Substitutions in a minibinder against a DUF5069 protein

The target was a DUF5069 domain-containing protein from a Vulcanimicrobiota bacterium.

Target sequence: MDLTKNAPRSPKDKHAGLVSLKRTIDKAKAHNEGHLGEYDYDCPHDKPLFEFLGTDGGTFARKVKELDTDGAIAGWVQSESLSKKSPADIEAFNAERMRWHPEPGTGSEKYFKDLRDKVAPGRSEIVTWFDLLDLDEGRTVPQATKLD

Starting binder sequence: RRERLLRRLRRAYERAKDDFKELARRLNNRAYLRAIDAFVEDVIEQLREDGEELDEEDIDEVVSFFFQFFGPFLF

Predicted starting complex, target first:
Amino acid sequence: MDLTKNAPRSPKDKHAGLVSLKRTIDKAKAHNEGHLGEYDYDCPHDKPLFEFLGTDGGTFARKVKELDTDGAIAGWVQSESLSKKSPADIEAFNAERMRWHPEPGTGSEKYFKDLRDKVAPGRSEIVTWFDLLDLDEGRTVPQATKLD
Amino acid sequence: RRERLLRRLRRAYERAKDDFKELARRLNNRAYLRAIDAFVEDVIEQLREDGEELDEEDIDEVVSFFFQFFGPFLF
Repeated sequence: MDLTKNAPRSPKDKHAGLVSLKRTIDKAKAHNEGHLGEYDYDCPHDKPLFEFLGTDGGTFARKVKELDTDGAIAGWVQSESLSKKSPADIEAFNAERMRWHPEPGTGSEKYFKDLRDKVAPGRSEIVTWFDLLDLDEGRTVPQATKLD
Repeated sequence: RRERLLRRLRRAYERAKDDFKELARRLNNRAYLRAIDAFVEDVIEQLREDGEELDEEDIDEVVSFFFQFFGPFLF
């Protein structure tokens, strides 16, 4: 995976029922190959996934190198971690990650709004980090209804 | 005035950049963003203690300055 030339997959993409996993696989591959570019592996974005799985960035990268394919990696994740989780635990993880937004009244919120307005002028309804990442990386984010 | 502010911000960045690389390796998304916010607030407080008069535009510039360097580690 060459992240100097391509974006990693969307943080919203599900693999083994989990958001973020496909993206972090791409970053792990780029890390293993020395092609991260401006992306970072085992960064603050990756930490909630590793915490949920009960693993760490070093172990995950070694397993991605060993197993290589999305299917084999999903098998490892399912057998070693998700077998210990309920479907409700997985849904709660996904929902929390999908709703991650800056805290109101903070510099983080200003940073978010400045990036959003630069990347996608006129999309002031976008309020989550995952949606902003998709816009910044050239993916379509449909205008949402107010019903979440 | 603006050039003097930017020189002080660059010095603060250079002193903190290795610490924030380490924080990005240890902290999750929420804790990391809070650490940046706390650092920016500390810089603003130090500037005011040193006699700087910071209007809203100056505050916005301080925030933007540090987040442009520390924010990308988030991803």

Every structure and binding effect described here was predicted by computation, not measured.

The first step, Pro72Leu in the binder's third helix, was expected to give a much weaker binder. Pro72 had only grazed target Tyr111, and the variant could not be placed reliably on the target. The proline may have mattered for local backbone shape more than for contact.

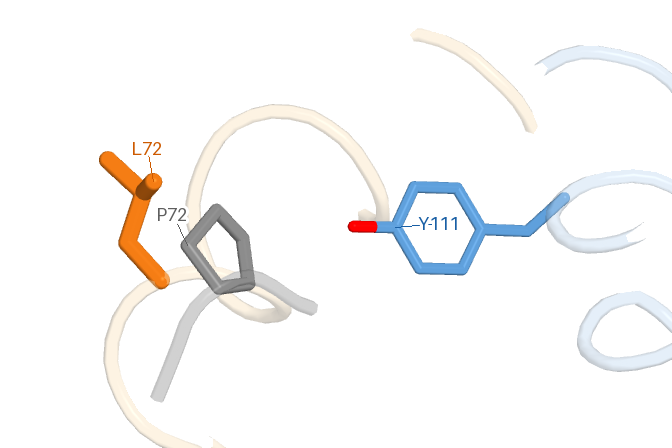
Pro72Leu overlaid on the earlier pose near target Tyr111, with the old side chain gray, the new one orange and the target blue. Throughout, dashed lines are the polar contacts of just the one model drawn; only those that persist from model to model count as bonds in the text.

Asn29Gln/Phe67Lys, in the second and third helices, was also predicted to weaken binding greatly. Asn29 had made a backbone hydrogen bond with target Pro44 and rested on target Trp100, while Phe67 had covered target Gly107, Ser108 and Tyr111. No convincing complex emerged. Lysine seemed a poor match for an aromatic packing site, but either substitution could have been responsible.

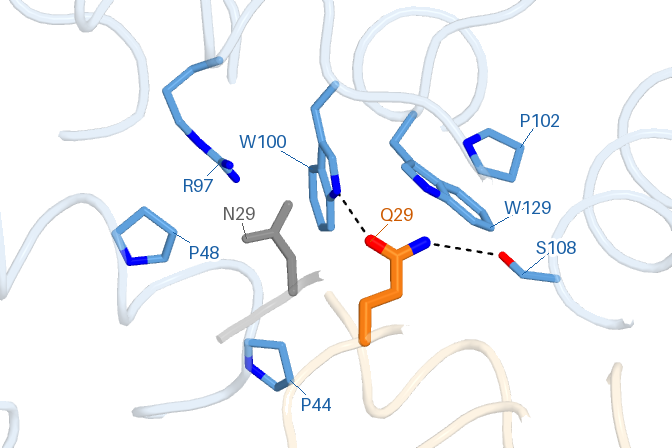
Asn29Gln among target residues including Pro44, Arg97 and Trp100.

With Phe67Leu/Phe75Met, a far weaker binder was expected. The pair removed the ring lying against target Tyr111 and the binder's terminal ring, which had packed against target Trp129 and Leu133. The variant's placement was uncertain, suggesting that hydrophobicity alone was not enough in at least one position.

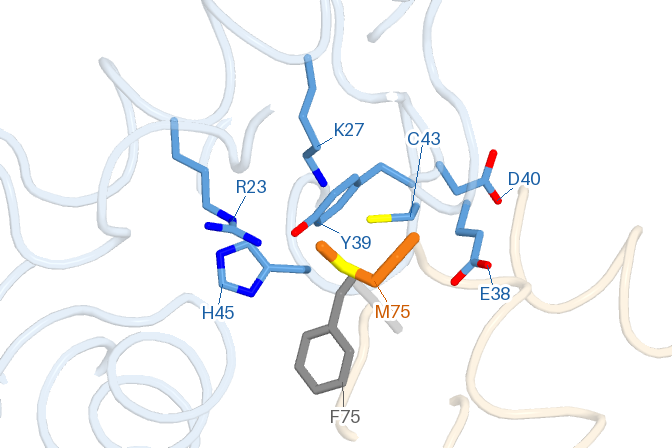
Phe75Met overlaid on the earlier pose, with target residues including Lys27, Asp40 and His45.

Arg25Pro/Leu27Glu, in the first helix and the following loop, gave a design expected to bind much more weakly. Proline kept Arg25's backbone hydrogen bond to target Lys47 but lost its salt bridge with target Asp40 and its hydrogen bond to the backbone of target Tyr41. It may also have strained the helix. Binder position 27 stayed at the fringe, near target Pro44 and Lys47.

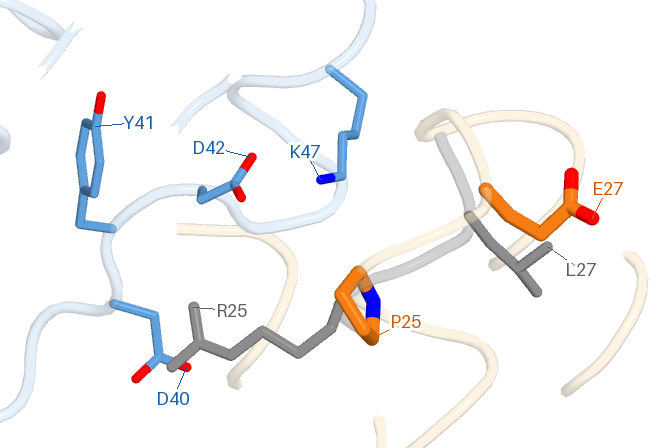
Arg25Pro/Leu27Glu with target Asp40, Tyr41, Asp42 and Lys47.

Next came Asn29Met, predicted to be a much weaker binder. Asparagine had fitted against target Pro44 and Trp100, whereas the methionine variant had no dependable binding mode. A longer, nonpolar side chain apparently did not suit the site.

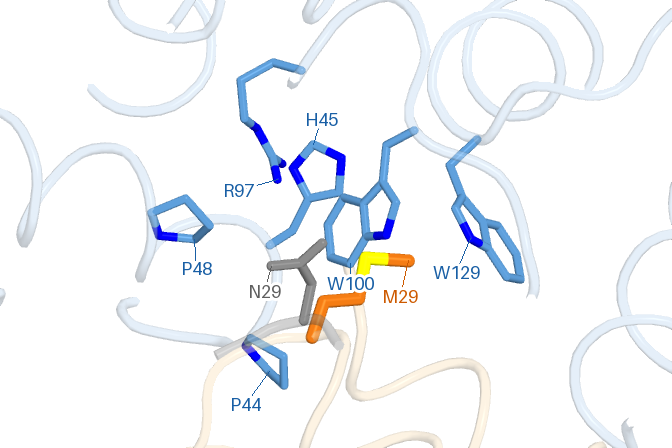
Asn29Met with target residues including Pro44, His45, Arg97 and Trp100.

Arg26His/Phe67Lys likewise lowered the expected affinity sharply, leaving the starting sequence as the best design so far. Arg26, in the first helix, had only brushed target Lys47, and the new complex was too uncertain to interpret. Losing Phe67's packing was the likelier cause, although the pairing left that unproven.

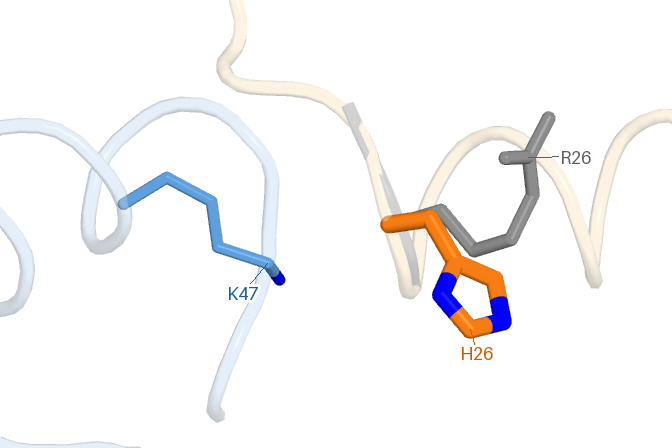
Arg26His overlaid on the earlier pose beside target Lys47.

Arg26Glu was expected to make a stronger binder, and it was carried forward. Glutamate had as little contact with target Lys47 as arginine did, but removing a positive charge near that lysine plausibly eased repulsion. Elsewhere, binder Phe75 gained a backbone hydrogen bond with target Asp40 and packing against target His45.

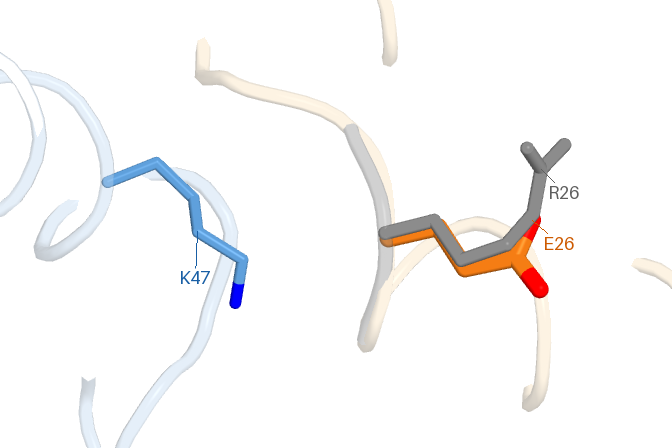
Arg26Glu beside target Lys47.

On that background, Asp37Glu/Asp60Glu was predicted to bind far more weakly. Asp37, in the second helix, had hydrogen-bonded to the backbone of target Gly107 and Ser108 and to the serine's side chain. Asp60, in the third, had leaned on target Lys110. Both charges were preserved, yet no reliable complex was found, pointing to side-chain length at one or both sites.

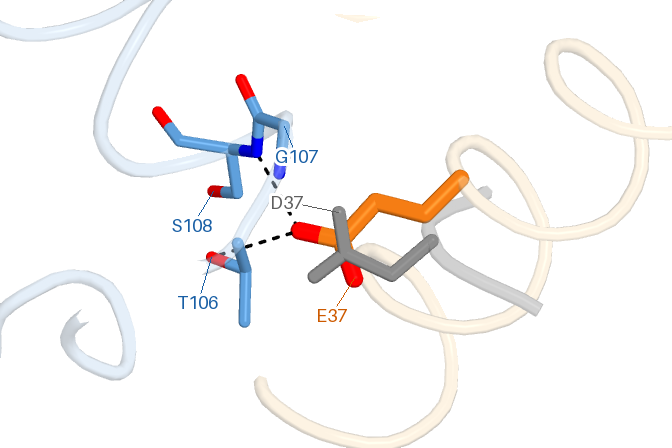
Asp37Glu with target Thr106, Gly107 and Ser108.

The next step, Arg25Gln, was expected to yield a much weaker binder. In the best design so far, Arg25 held target Lys47 through its backbone, something glutamine could also do. That contact did not explain why the variant lacked a credible placement.

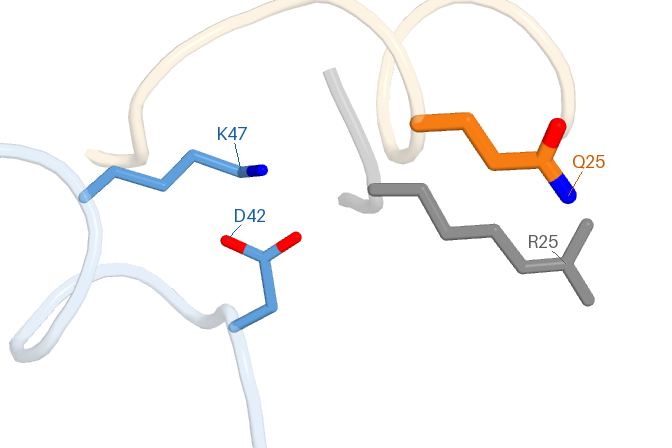
Arg25Gln with target Asp42 and Lys47.

For Asn29Phe/Phe75Tyr, the prediction was a far weaker binder. Phe29 kept the backbone bond with target Pro44 and spread over target His45, Trp100 and Trp129. Tyr75 gained a hydrogen bond to target Asp136 but gave up contacts with target Asp40, His45 and Trp129. Binder Asn28, Leu33 and Leu74 lost contacts too, including Leu74's backbone bond with target His45. The added bulk seemed to win new contacts by displacing established ones.

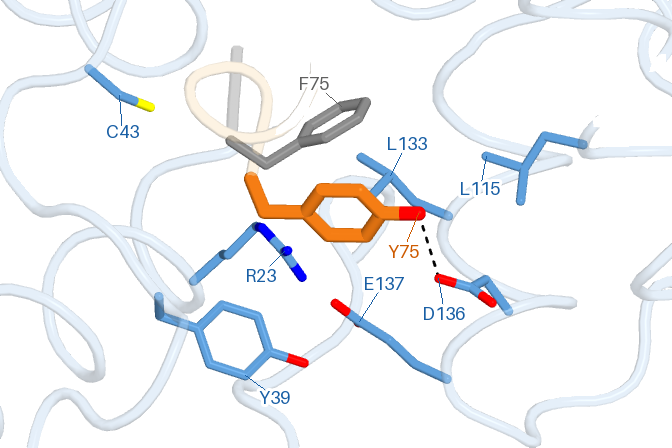
Phe75Tyr with target residues including Tyr39, Leu133 and Asp136.

Asn29Asp/Phe73Trp was expected to be a stronger binder, and both substitutions joined Glu26 in the best design so far. Aspartate, about the size of asparagine, kept the backbone bond with target Pro44 and the contact with target Trp100. It added packing against target Pro44 and Pro48 and a salt bridge with target Arg97, although binder Leu33 lost touch with target Trp100. Trp73, in the third helix, only skimmed target Asp40, Cys43 and Pro44, as phenylalanine had. The salt bridge was an appealing explanation, but neither substitution was tested alone.

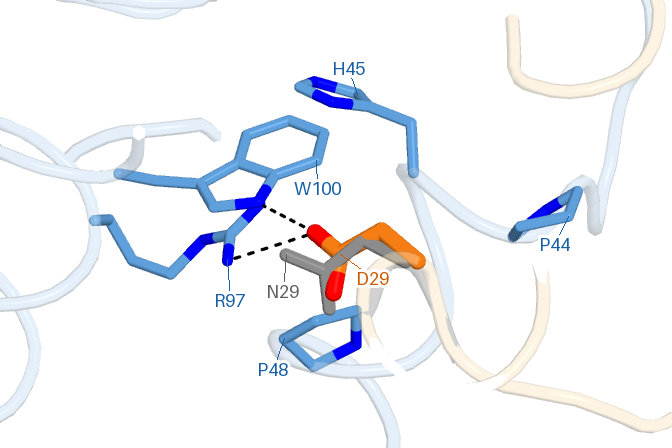
Asn29Asp with target Pro44, His45, Pro48, Arg97 and Trp100.

Asp60Val/Phe67Trp brought a large drop in predicted affinity. Valine still met target Lys110, and tryptophan still covered target Gly107, Ser108 and Tyr111. Farther away, binder Asn28 and Asp29 lost packing against target Pro48 and Pro44, respectively, and binder Arg30 lost its salt bridge with target Glu96. The pair may have shifted how the whole binder sat.

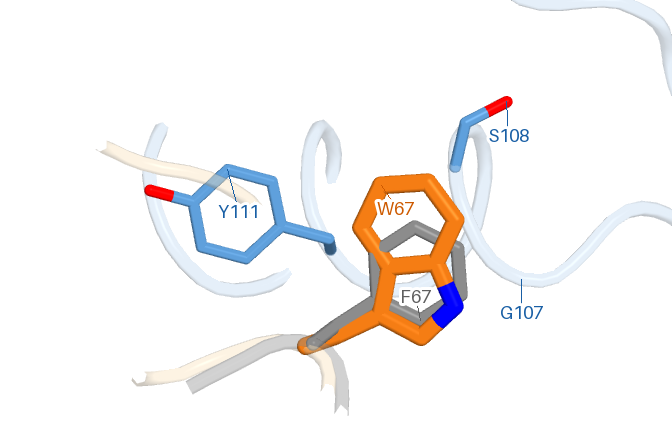
Phe67Trp with target Gly107, Ser108 and Tyr111.

Glu26Ser/Leu27Glu produced what was expected to be a stronger binder, and both substitutions were kept. The two positions remained marginal to the interface near target Lys47, while binder Asp29 gained packing against target His45. Moving the negative charge into the loop may have suited the nearby lysine, but the direct contacts offered no clear explanation.

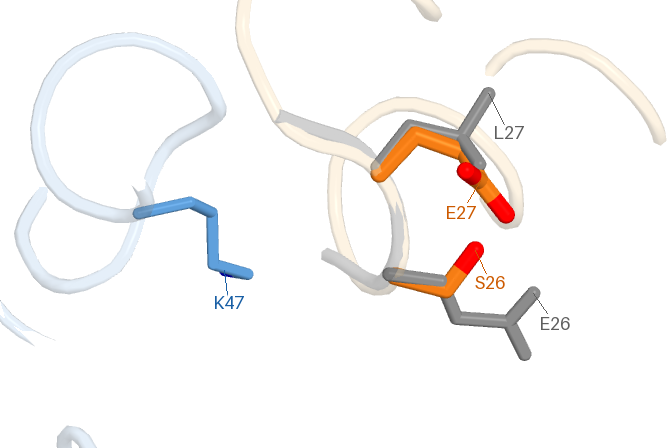
Glu26Ser/Leu27Glu beside target Lys47.

Glu27Leu/Glu41Asn left predicted binding about the same and was not adopted. Position 27 stayed peripheral, and position 41, in the binder's second helix, had no lasting target contact before or after. Binder Arg34 and Asp37 gained packing against target Glu103 and Gly107, respectively, perhaps offsetting Asp29's lost contact with target His45.

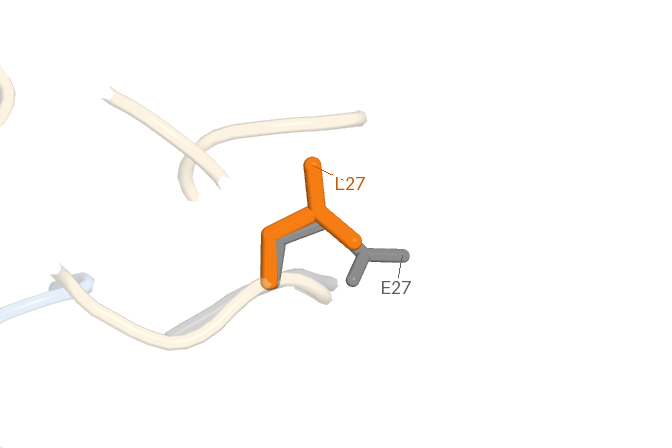
Glu27Leu, with no target residue near enough to be drawn.

Arg25Gln/Glu27Leu was expected to be a weaker binder. Gln25 kept the backbone bond to target Lys47, and Leu27 hardly reached the target. Binder Asp29 again lost target His45, but the previous step had tolerated that loss, so it was an incomplete explanation.

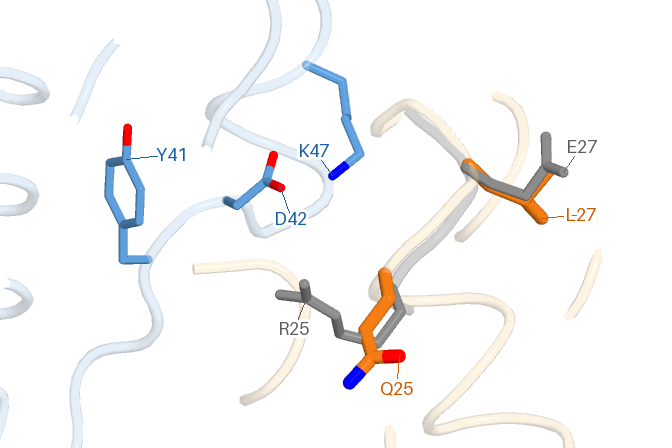
Arg25Gln/Glu27Leu with target Tyr41, Asp42 and Lys47.

Tried alone, Asp37Glu weakened predicted binding. Glutamate retained the hydrogen bonds to target Gly107 and Ser108, but its packing moved from Ser108 to target Thr106 and Gly107. Binder Arg34 lost its salt bridge with target Glu103, and Asp29 lost target His45. Accommodating the longer side chain probably nudged the second helix.

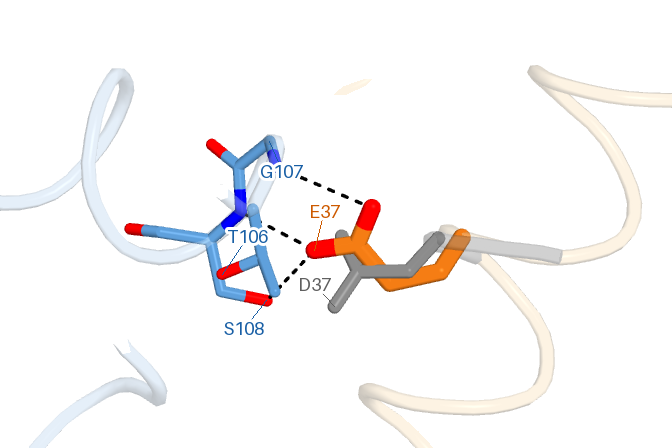
Asp37Glu beside target Thr106, Gly107 and Ser108.

From Asp37Glu/Pro72Gln, too, a weaker binder was expected. Glu37 bonded to the same target backbone but no longer to the side chain of Ser108, and the losses at binder Arg34 and Asp29 recurred. Gln72, like proline, scarcely met target Tyr111. The pattern largely repeated that of Asp37Glu alone.

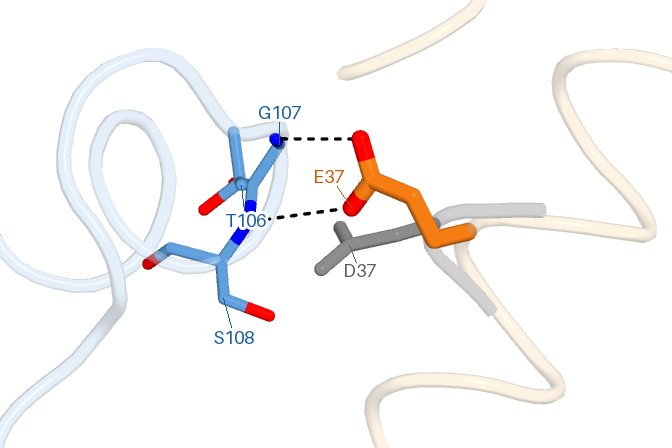
Asp37Glu near target Thr106, Gly107 and Ser108.

Leu33Phe, in the second helix, was predicted to make a weaker binder. Leucine had rested on target Trp129, and phenylalanine additionally reached target Trp100, Ser108 and Tyr111. However, binder Leu74 traded packing against target Trp129 for target His45, which binder Asp29 no longer touched. The larger ring seemed to crowd its neighbors.

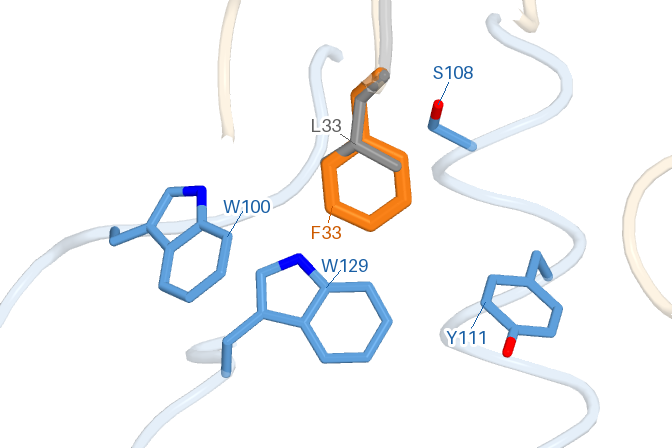
Leu33Phe with target Trp100, Ser108, Tyr111 and Trp129.

Arg25Gln was then tried alone on the best design so far. It was expected to bind about equally well and was not kept. The backbone bond to target Lys47 survived, needing no particular side chain. The same substitution had fared far worse earlier, so its effect apparently depended on the surrounding sequence.

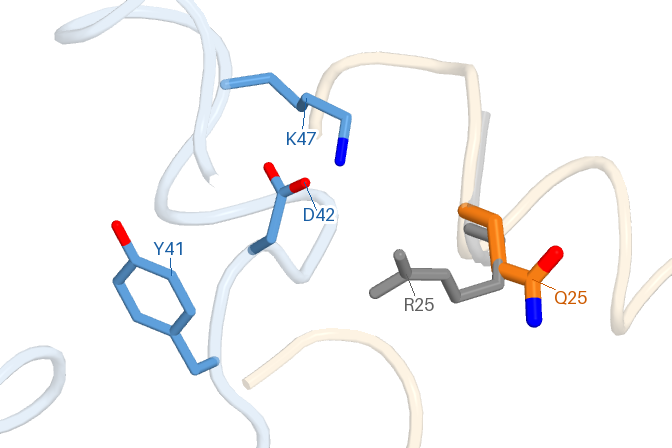
Arg25Gln with target Tyr41, Asp42 and Lys47.

The best design overall carried Arg26Ser/Leu27Glu/Asn29Asp/Phe73Trp. It was expected to be a much stronger binder than the starting design, and its interface was modelled with confidence.

Final binder sequence: RRERLLRRLRRAYERAKDDFKELARSENDRAYLRAIDAFVEDVIEQLREDGEELDEEDIDEVVSFFFQFFGPWLF

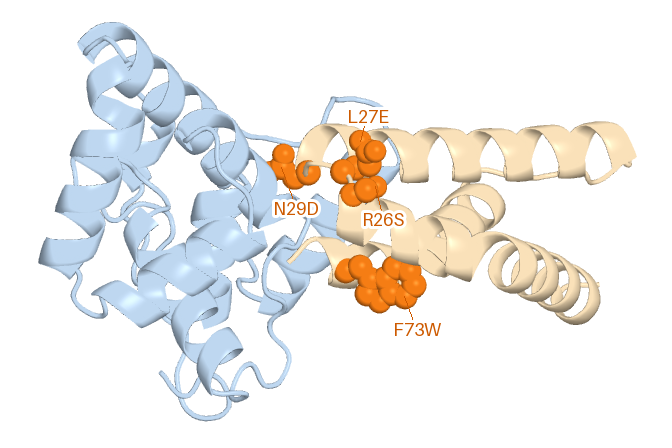
The final complex, with the target pale blue, the binder pale orange and the side chains of Arg26Ser/Leu27Glu/Asn29Asp/Phe73Trp as orange spheres.

The predictions favored a binder with two short acidic side chains in its second helix: Asp29, against target Pro44, Trp100 and Arg97, and Asp37, hydrogen-bonded to target Gly107 and Ser108. Between them, binder Arg30 and Arg34 paired with target Glu96 and Glu103. Binder Leu33, Leu74 and Phe75 covered the hydrophobic patch of target Trp100, Trp129 and Leu133, while binder Phe67 lay over target Gly107, Ser108 and Tyr111. Near target Lys47, the favored designs dropped Arg26 and carried a glutamate at binder position 26 or 27.

The predictions disfavored extra length or bulk at binder positions 29, 33 and 37, even where it added contacts, and they disfavored leucine in place of Pro72. Every replacement of Phe67 or Phe75 also fared badly, though always alongside another substitution, so phenylalanine remained the best-supported choice at both.